# Antibody contacts with a charged face of a DUF2249 protein

This site on the DUF2249 domain-containing protein from Deinococci posed a problem of mixed chemistry: acidic and basic side chains lay among small nonpolar patches, so a group suited to one neighbor could be repelled by the next. The binder was an antibody Fv, numbered here sequentially along each chain.

Target: MGSRFLDNRGLEPPDPMIRTLEALEGMAPGEVLVIHNDRVPVYLLPQLADAGAEYQVEELPDGSARVRITKGA

Starting Fv: VH: EVQLLESGGGVVQPGGSLRLSCAASGFDIEFFAMNWVRQAPGRGLEWVSAISKSGNQTYYADSVKGRFTISRDNSKNTLYLQMNSLRAEDTAVYYCAKLFNRSSDWDPEYNGDYWGQGTLVTVSS VL: DIVMTQSPLSLPVTPGEPASISCRSSQSLEFSPGTNELDWYLQKPGQSPQLLIYLASNRFSGVPDRFSGSGSGTDFTLKISRVEAEDVGVYYCMQTLDSPYTFGQGTRLEIK

Here is the predicted structure of the unmutated complex.
Amino acid sequence: MGSRFLDNRGLEPPDPMIRTLEALEGMAPGEVLVIHNDRVPVYLLPQLADAGAEYQVEELPDGSARVRITKGA
Amino acid sequence: EVQLLESGGGVVQPGGSLRLSCAASGFDIEFFAMNWVRQAPGRGLEWVSAISKSGNQTYYADSVKGRFTISRDNSKNTLYLQMNSLRAEDTAVYYCAKLFNRSSDWDPEYNGDYWGQGTLVTVSS
Amino acid sequence: DIVMTQSPLSLPVTPGEPASISCRSSQSLEFSPGTNELDWYLQKPGQSPQLLIYLASNRFSGVPDRFSGSGSGTDFTLKISRVEAEDVGVYYCMQTLDSPYTFGQGTRLEIK
């Protein structure tokens, strides 16, 4: 099952969060979405946990962040 | 005016240690990841290390892992590089840098690409 | 580590003429369709590196429009439409897809 990718860099809040949540709504359980944001999306992460998704955050040397999100059941 | 100013370079014997500092002014490093990049005399650029804004994540080139330690003190607006077990191949000018993140009209603080003028480290026997 | 290979390594140019620098990566730099994690830097004599192009094709603030970047995947090109004396220096490509970030060997541009 391949990963979906979403580049949220440069976008004005709340667009990065809206785009991420909309992408997840269209995904099947166990599918993976990788987002690339300007920074760690601190307000998104609790919403992912509340929705039962698993996630891993990587902060990059340029200060941006990638979040690997696995859709929950 | 943004400025990054490296210090602490010098001449050291192989196996020795040095600690580099990078003092930032004109912006607060607490909001950004910070980097060290080096350049051996007459050679190209080599990325060395990075540290996240919180200090919780650190990254190193394979050539320096286990010998160099990056750290930051946000209250002093200063980045550090502790260099141990130095080798001749570590001889270089060391630059402190805040690398450009993707440009954004809504948050222009992230639009900068800032480099210091470098500090020379010479490791000679 | 992603290996970046530049050519040529030395580039003498007559002022007013175009210049072209190639950069090749050991693996695709594409994060998402159409997004390539490749930046171009210029280091003028005696100066620190300065950013020219980010994400393969975007000019950084203040960079003259005679500089352009193109390419995708593993093959990238920096072009200078009309070289000026102030363009002398060493040009580096840098990948930002994976840590450790890595540079090409550099291309020294000189006026002949």
């Amino acid at each position: 099952m391949g990963s979906r990718f979403l580049d949220n860099r440069g976008l004005e809040p709340p667009d990065p969060m809206i785009r991420t949540l909309e992408a997840l709504e269209g995904m099947a359980p166990g599918e993976v979405l990788v987002i690339h944001n300007d920074r760690v999306p601190v307000y998104l992460l609790p919403q992912l946990a509340d929705a039962g998704a698993e996630y891993q955050v990587e902060e990059l040397p340029d200060g941006s962040a990638r979040v690997r999100i696995t859709k929950g059941a | 005016e943004v400025q990054l100013l490296e210090s602490g370079g010098g001449v050291v014997q192989p196996g020795g240690s040095l600690r580099l500092s990078c003092a930032a002014s004109g912006f607060d490093i607490e909001f950004f990841a910070m980097n060290w990049v080096r350049q051996a005399p007459g050679r190209g650029l080599e990325w060395v290390s990075a540290i996240s804004k919180s200090g919780n994540q650190t990254y190193y080139a394979d050539s320096v892992k286990g010998r160099f330690t990056i750290s930051r003190d946000n209250s002093k607006n200063t980045l550090y590089l502790q260099m141990n077990s130095l080798r001749a191949e570590d001889t270089a000018v060391y630059y402190c840098a805040k690398l450009f993140n993707r440009s954004s009209d809504w948050d222009p603080e992230y639009n900068g690409d800032y480099w210091g003028q470098g500090t020379l480290v010479t490791v000679s026997s | 580590d992603i290996v970046m290979t530049q050519s040529p390594l030395s580039l003498p140019v007559t002022p007013g003429e175009p210049a072209s620098i190639s950069c090749r990566s050991s693996q695709s730099l594409e994060f998402s369709p159409g997004t390539n994690e490749l930046d171009w830097y210029l280091q003028k004599p005696g100066q620190s590196p300065q950013l020219l192009i980010y994400l393969a094709s975007n000019r950084f603030s203040g960079v003259p429009d005679r500089f352009s970047g193109s390419g995708s995947g593993t093959d990238f090109t920096l072009k200078i439409s009309r070289v000026e004396a102030e363009d002398v220096g060493v040009y580096y490509c840098m990948q930002t897809l994976d840590s450790p970030y890595t540079f090409g060997q550099g291309t020294r541009l000189e006026i002949k």

All structures and binding outcomes came from computed predictions, not measurements.

Initially, light-chain Phe31 lay against target Phe5, Asp7, Val34, His36 and Arg66. Heavy-chain Asn35, Trp47 and Ala50 joined light-chain Tyr101 around target Pro61, while CDR-H3 reached the loops bearing target Arg9 and Arg39. Each variant was compared with its parent sequence, the best design up to that point.

## 1. Light-chain Thr96Ile

Under light-chain Thr96Ile, the predicted interface became weaker. This CDR-L3 threonine had only grazed target Arg66, and the variant could not be placed reliably, so contacts did not explain the loss.

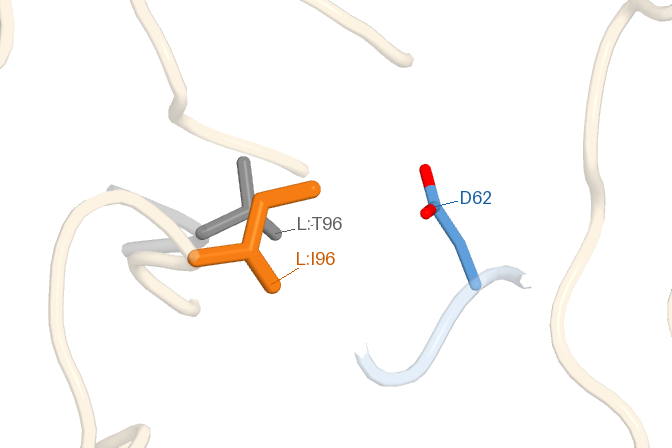
Light-chain Thr96Ile near target Asp62, with the old side chain gray, the new one orange and the target blue. Here and below, any dashes link polar atoms that lie close in one sampled model; only those that persist from model to model count as bonds in the text.

## 2. Heavy-chain Asp113Ser

The heavy-chain Asp113Ser variant was predicted to bind more strongly and became the parent sequence. Neither residue at this CDR-H3 position kept contact with the target, suggesting an indirect effect. Heavy-chain Tyr110 gained a hydrogen bond to target Arg39, while light-chain Asp98 lost its salt bridge to target Arg66.

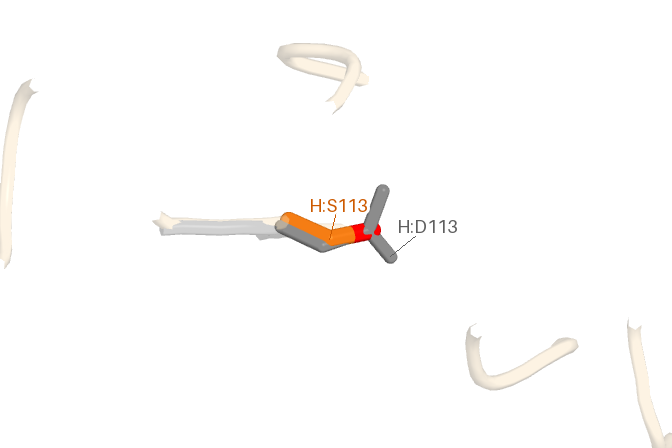
Heavy-chain Asp113Ser, with no target residue near enough to draw.

## 3. Heavy-chain Asn101Gly and Arg102Phe

When the binder carried heavy-chain Asn101Gly and Arg102Phe, its predicted affinity fell. Phenylalanine extended the arginine's packing from target Arg9 to Gly10 and Asp38. Glycine, however, gave up a hydrogen bond to the target Asp38 backbone and contact with target Ser64, which may have outweighed that packing.

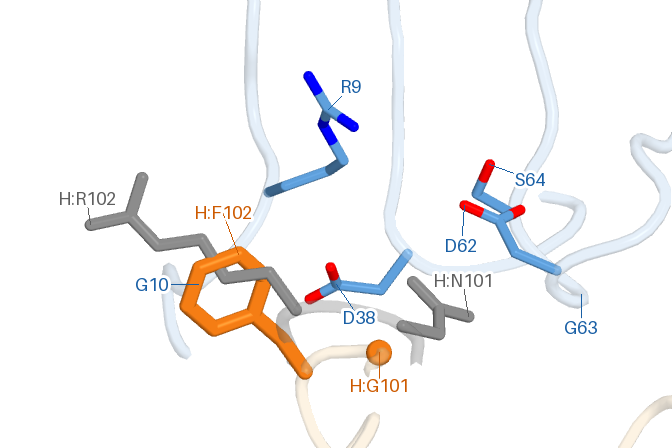
Heavy-chain Asn101Gly and Arg102Phe near target Arg9, Gly10, Asp38 and Ser64.

## 4. Heavy-chain Ser54Asp and Ser104Met

With heavy-chain Ser54Asp and Ser104Met, the modelled interface became much weaker. The CDR-H2 aspartate brought negative charge near target Glu59. Methionine touched target Gly10 and Glu12 but lacked the serine's hydrogen bond to the target Leu11 backbone. Heavy-chain Ser103 and Tyr110 also lost their bonds to target Arg39. Either mutation could have been responsible.

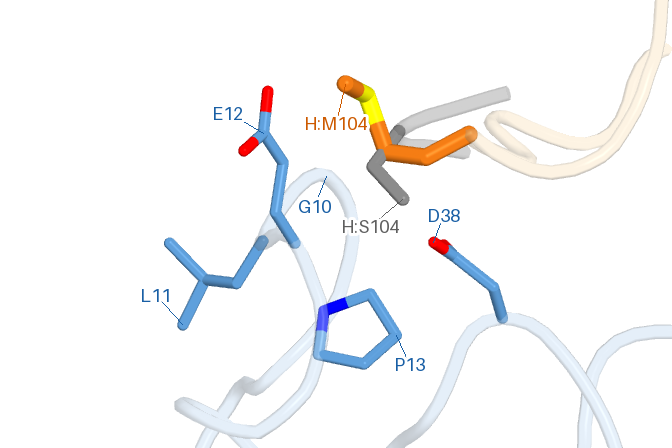
Heavy-chain Ser104Met beside target Gly10, Leu11 and Glu12.

## 5. Heavy-chain Tyr110Arg and light-chain Thr35Ile

Combining heavy-chain Tyr110Arg with light-chain Thr35Ile gave weaker predicted binding than the parent sequence. Isoleucine pressed more closely on target Asp7 than threonine had. Arginine replaced the tyrosine's hydrogen bond to target Arg39 with a nearby positive charge, a plausible source of repulsion.

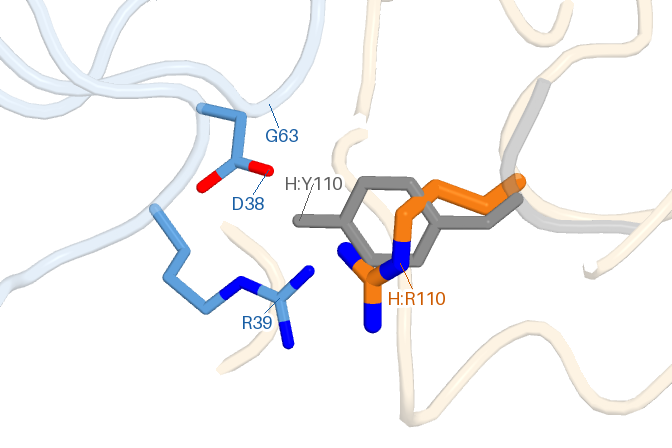
Heavy-chain Tyr110Arg near target Asp38 and Arg39.

## 6. Heavy-chain Asn101Arg and Arg102Pro

Once the binder carried heavy-chain Asn101Arg and Arg102Pro, its computed affinity fell sharply, and no dependable binding geometry emerged. The original pair had contacted target Asp38, Ser64 and Arg9. Added bulk or proline's restricted backbone may have distorted CDR-H3.

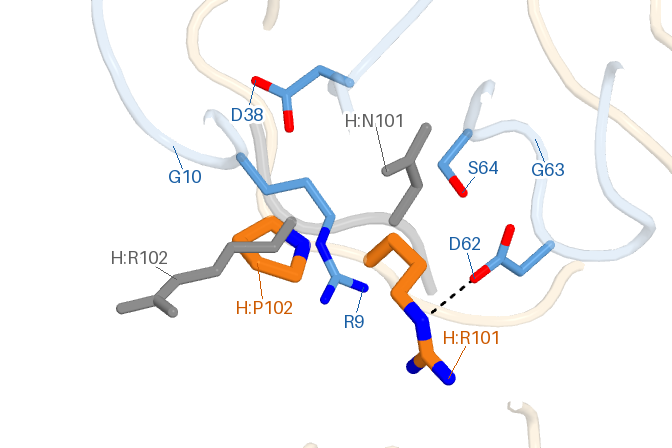
Heavy-chain Asn101Arg and Arg102Pro near target Arg9, Asp38 and Ser64.

## 7. Light-chain Tyr101Leu

Under light-chain Tyr101Leu, the predicted interface weakened. Leucine still met target Pro61, but heavy-chain Trp47 no longer did, and heavy-chain Ser103 lost its hydrogen bond to target Asp38. Aromatic rings pack well against proline, so tyrosine probably completed this pocket better.

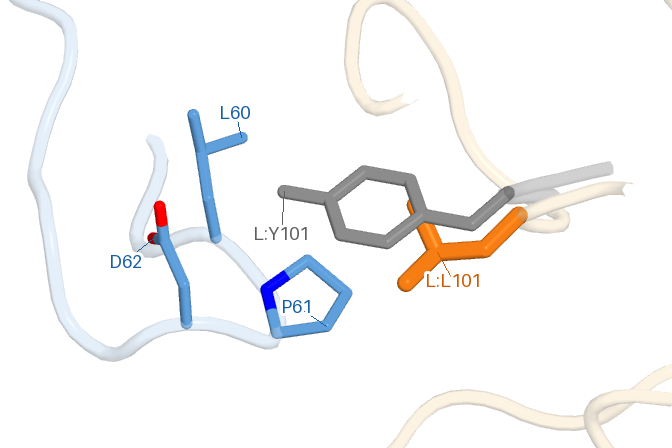
Light-chain Tyr101Leu beside target Leu60, Pro61 and Asp62.

## 8. Heavy-chain Tyr59Pro and light-chain Phe31Leu

The variant with heavy-chain Tyr59Pro and light-chain Phe31Leu was expected to bind far more weakly, and its placement was uncertain. It lacked both the tyrosine that bonded to the target Glu59 backbone and the ring spanning the target's strands. Their separate costs were unresolved.

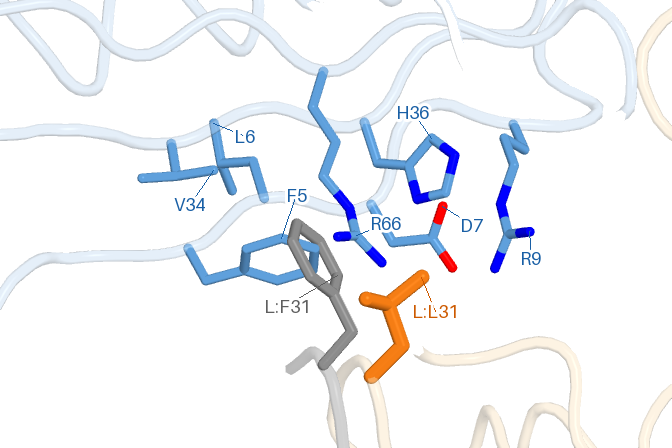
Light-chain Phe31Leu with target Phe5, Asp7, Val34, His36 and Arg66.

## 9. Light-chain Phe31Gly and Tyr101Asn

With light-chain Phe31Gly and Tyr101Asn in the binder, predicted affinity dropped steeply. No reliable complex emerged, perhaps because aromatic packing was removed from both the patch around target Phe5 and the pocket holding target Pro61.

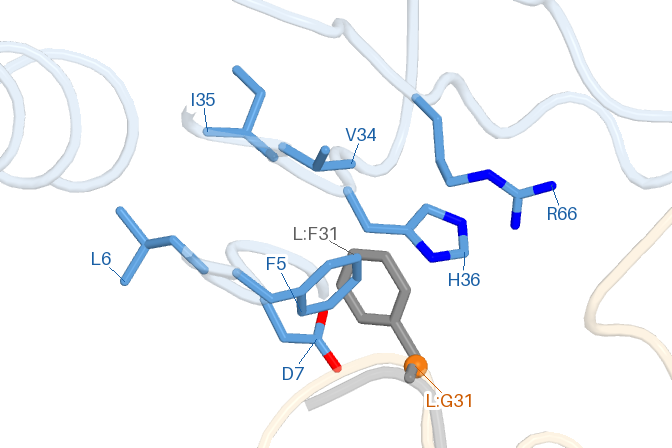
Light-chain Phe31Gly with target Phe5, Val34 and His36.

## 10. Heavy-chain Arg102Asn and light-chain Phe31Asn

Under heavy-chain Arg102Asn and light-chain Phe31Asn, the computed interface became far weaker. Heavy-chain Asn102 exchanged packing against target Arg9 for a backbone hydrogen bond with target Gly10, and light-chain Asn31 bonded to target His36. These polar contacts apparently could not replace the lost packing, including the phenylalanine's broad coverage.

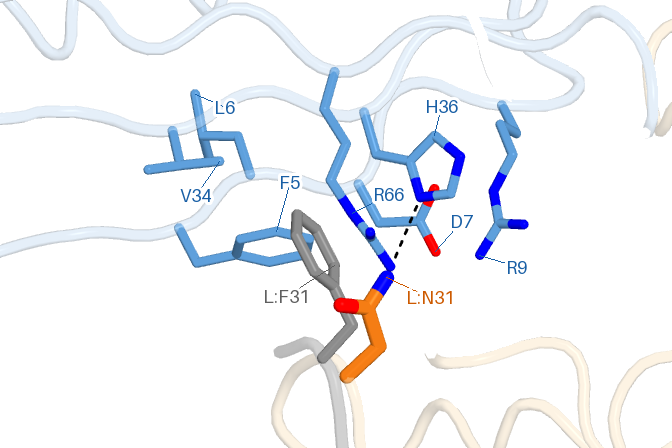
Light-chain Phe31Asn near target Phe5, Asp7 and His36.

## 11. Heavy-chain Asp105Pro and Tyr110Phe

Heavy-chain Asp105Pro with Tyr110Phe was predicted to bind much more weakly than the parent sequence. Proline touched target Gly10 and phenylalanine stayed against target Arg39. That arginine, however, lost its salt bridge to the aspartate and its hydrogen bonds to the tyrosine and heavy-chain Ser103, suggesting that it needed polar partners.

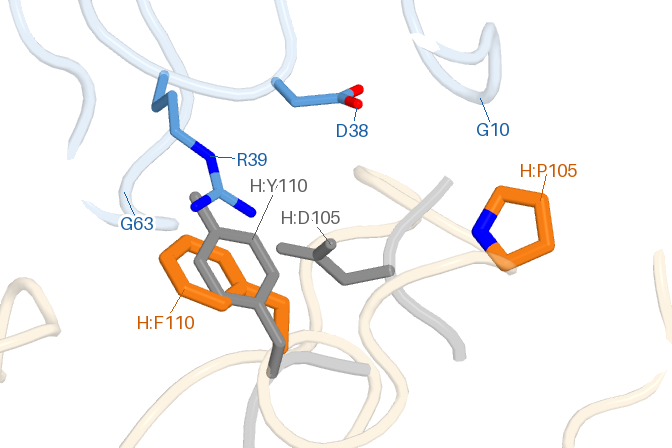
Heavy-chain Asp105Pro and Tyr110Phe near target Gly10, Asp38 and Arg39.

## 12. Heavy-chain Ser54Asp and Arg102Leu

When the binder carried heavy-chain Ser54Asp and Arg102Leu, its predicted affinity rose, and both entered the parent sequence. Leucine covered target Gly10 as well as Arg9 and removed a positive charge beside the latter. Heavy-chain Asn101 gained a bond to the target Asp62 backbone. The aspartate again sat near acidic target Glu59, making leucine the likelier contributor, although neither mutation was tested alone.

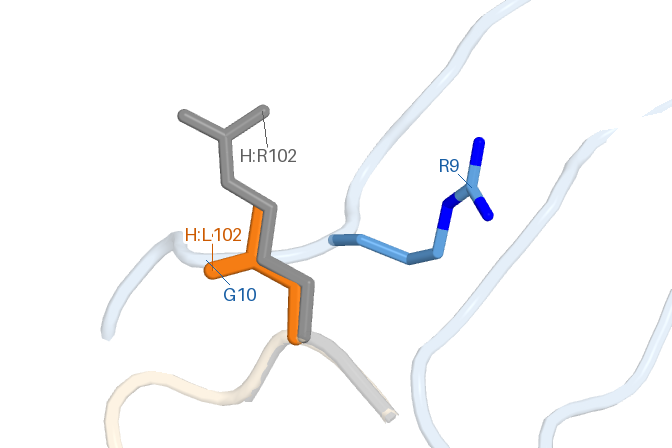
Heavy-chain Arg102Leu beside target Arg9 and Gly10.

## 13. Heavy-chain Leu102Pro

With heavy-chain Leu102Pro, the modelled interface weakened greatly. Proline only brushed target Arg9, Gly10 and Asp38, and heavy-chain Asn101 lost its bond to the target Asp62 backbone. Both lost packing and altered loop shape probably mattered.

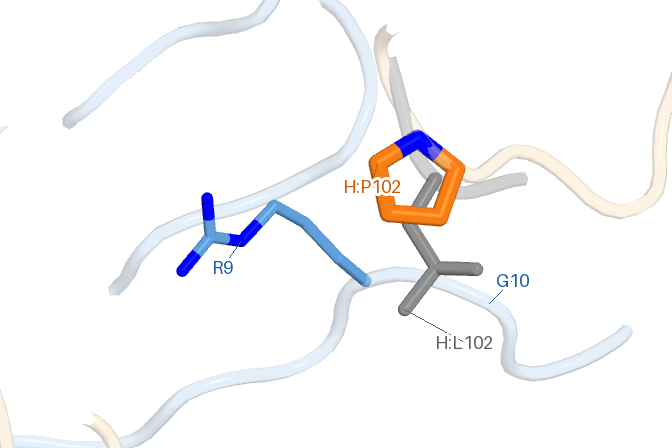
Heavy-chain Leu102Pro beside target Arg9 and Gly10.

## 14. Heavy-chain Leu102His

The heavy-chain Leu102His variant was predicted to bind far more weakly. Histidine made only glancing contact where leucine had rested on target Arg9 and Gly10, suggesting that its polar ring fitted poorly. New CDR-H2 contacts with target Glu59 evidently did not compensate.

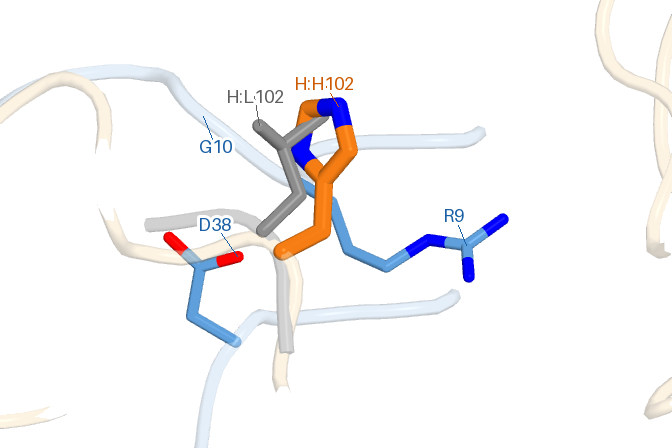
Heavy-chain Leu102His near target Arg9, Gly10 and Asp38.

## 15. Heavy-chain Tyr59Ser and light-chain Thr96Asp

Given heavy-chain Tyr59Ser and light-chain Thr96Asp, the binder's expected affinity fell sharply, and its position was unresolved. Serine was probably too short to keep the tyrosine's bond to the target Glu59 backbone. The new charge, replacing a threonine that skimmed target Arg66, may also have contributed.

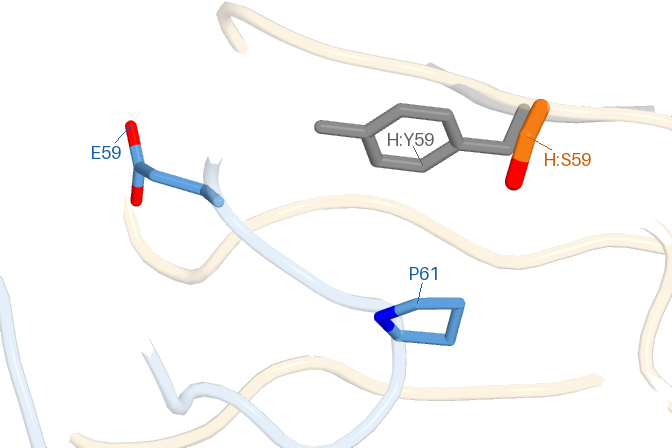
Heavy-chain Tyr59Ser, overlaid on the earlier design's pose, near target Glu59 and Pro61.

## 16. Heavy-chain Gln57Lys and Trp106Asp

Under heavy-chain Gln57Lys and Trp106Asp, the predicted interface became stronger, and both were carried forward. Lysine, like glutamine, scarcely reached target Glu59, though its charge was complementary. Aspartate replaced a tryptophan without lasting target contact and lay near acidic target Glu12. These direct contacts explained little, but a new salt bridge from heavy-chain Asp107 to target Arg39 may have helped.

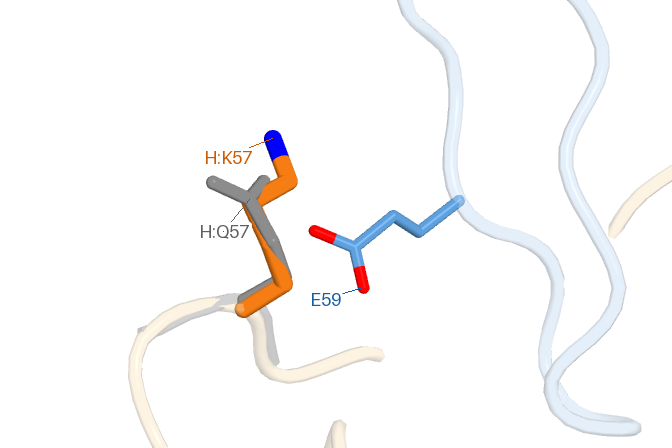
Heavy-chain Gln57Lys near target Glu59.

## 17. Heavy-chain Phe31Tyr and light-chain Thr96Ile

Pairing heavy-chain Phe31Tyr with light-chain Thr96Ile gave weaker computed binding than the parent sequence. Neither CDR-H1 ring engaged the target consistently, and isoleucine merely grazed target Asp62 and Arg66. Heavy-chain Asp107 lost its salt bridge to target Arg39, suggesting an indirect cost.

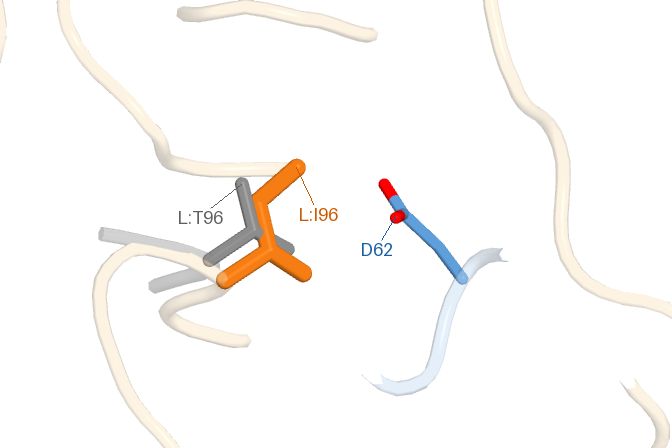
Light-chain Thr96Ile near target Asp62.

## The resulting design

Variant 16 was best overall, with far stronger predicted binding than the start and a confidently modelled interface. It carried heavy-chain Ser54Asp, Gln57Lys, Arg102Leu, Trp106Asp and Asp113Ser.

Final Fv: VH: EVQLLESGGGVVQPGGSLRLSCAASGFDIEFFAMNWVRQAPGRGLEWVSAISKDGNKTYYADSVKGRFTISRDNSKNTLYLQMNSLRAEDTAVYYCAKLFNLSSDDDPEYNGSYWGQGTLVTVSS VL: DIVMTQSPLSLPVTPGEPASISCRSSQSLEFSPGTNELDWYLQKPGQSPQLLIYLASNRFSGVPDRFSGSGSGTDFTLKISRVEAEDVGVYYCMQTLDSPYTFGQGTRLEIK

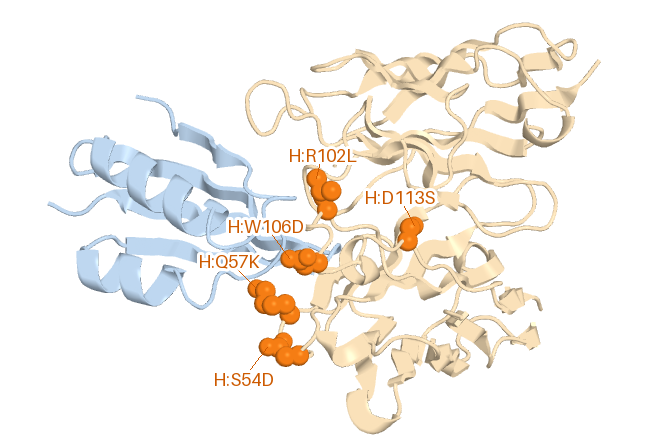
The final complex, with the target pale blue, the binder pale orange and side chains changed from the start as orange spheres.

## What the target favored

The predictions favored aromatic rings at light-chain 31, across the target's strands, and at light-chain 101, enclosing target Pro61 with heavy-chain Trp47 and Ala50. Against target Arg9 and Gly10, they strongly preferred leucine to proline or histidine at heavy-chain 102.

On the less direct evidence of paired mutations, they also favored keeping heavy-chain Tyr59 and Asn101 as hydrogen-bond partners for the target backbone, and a small polar residue at heavy-chain 104. Target Arg39 appeared best served by hydroxyl, acidic and aromatic neighbors, supplied by heavy-chain Ser103, Asp107 and Tyr110.

The predictions argued against positive charge at heavy-chain 110, proline at the loop positions tried, and replacing the aromatic anchors with smaller residues. They also favored retaining light-chain Thr96, despite how little of the target it touched.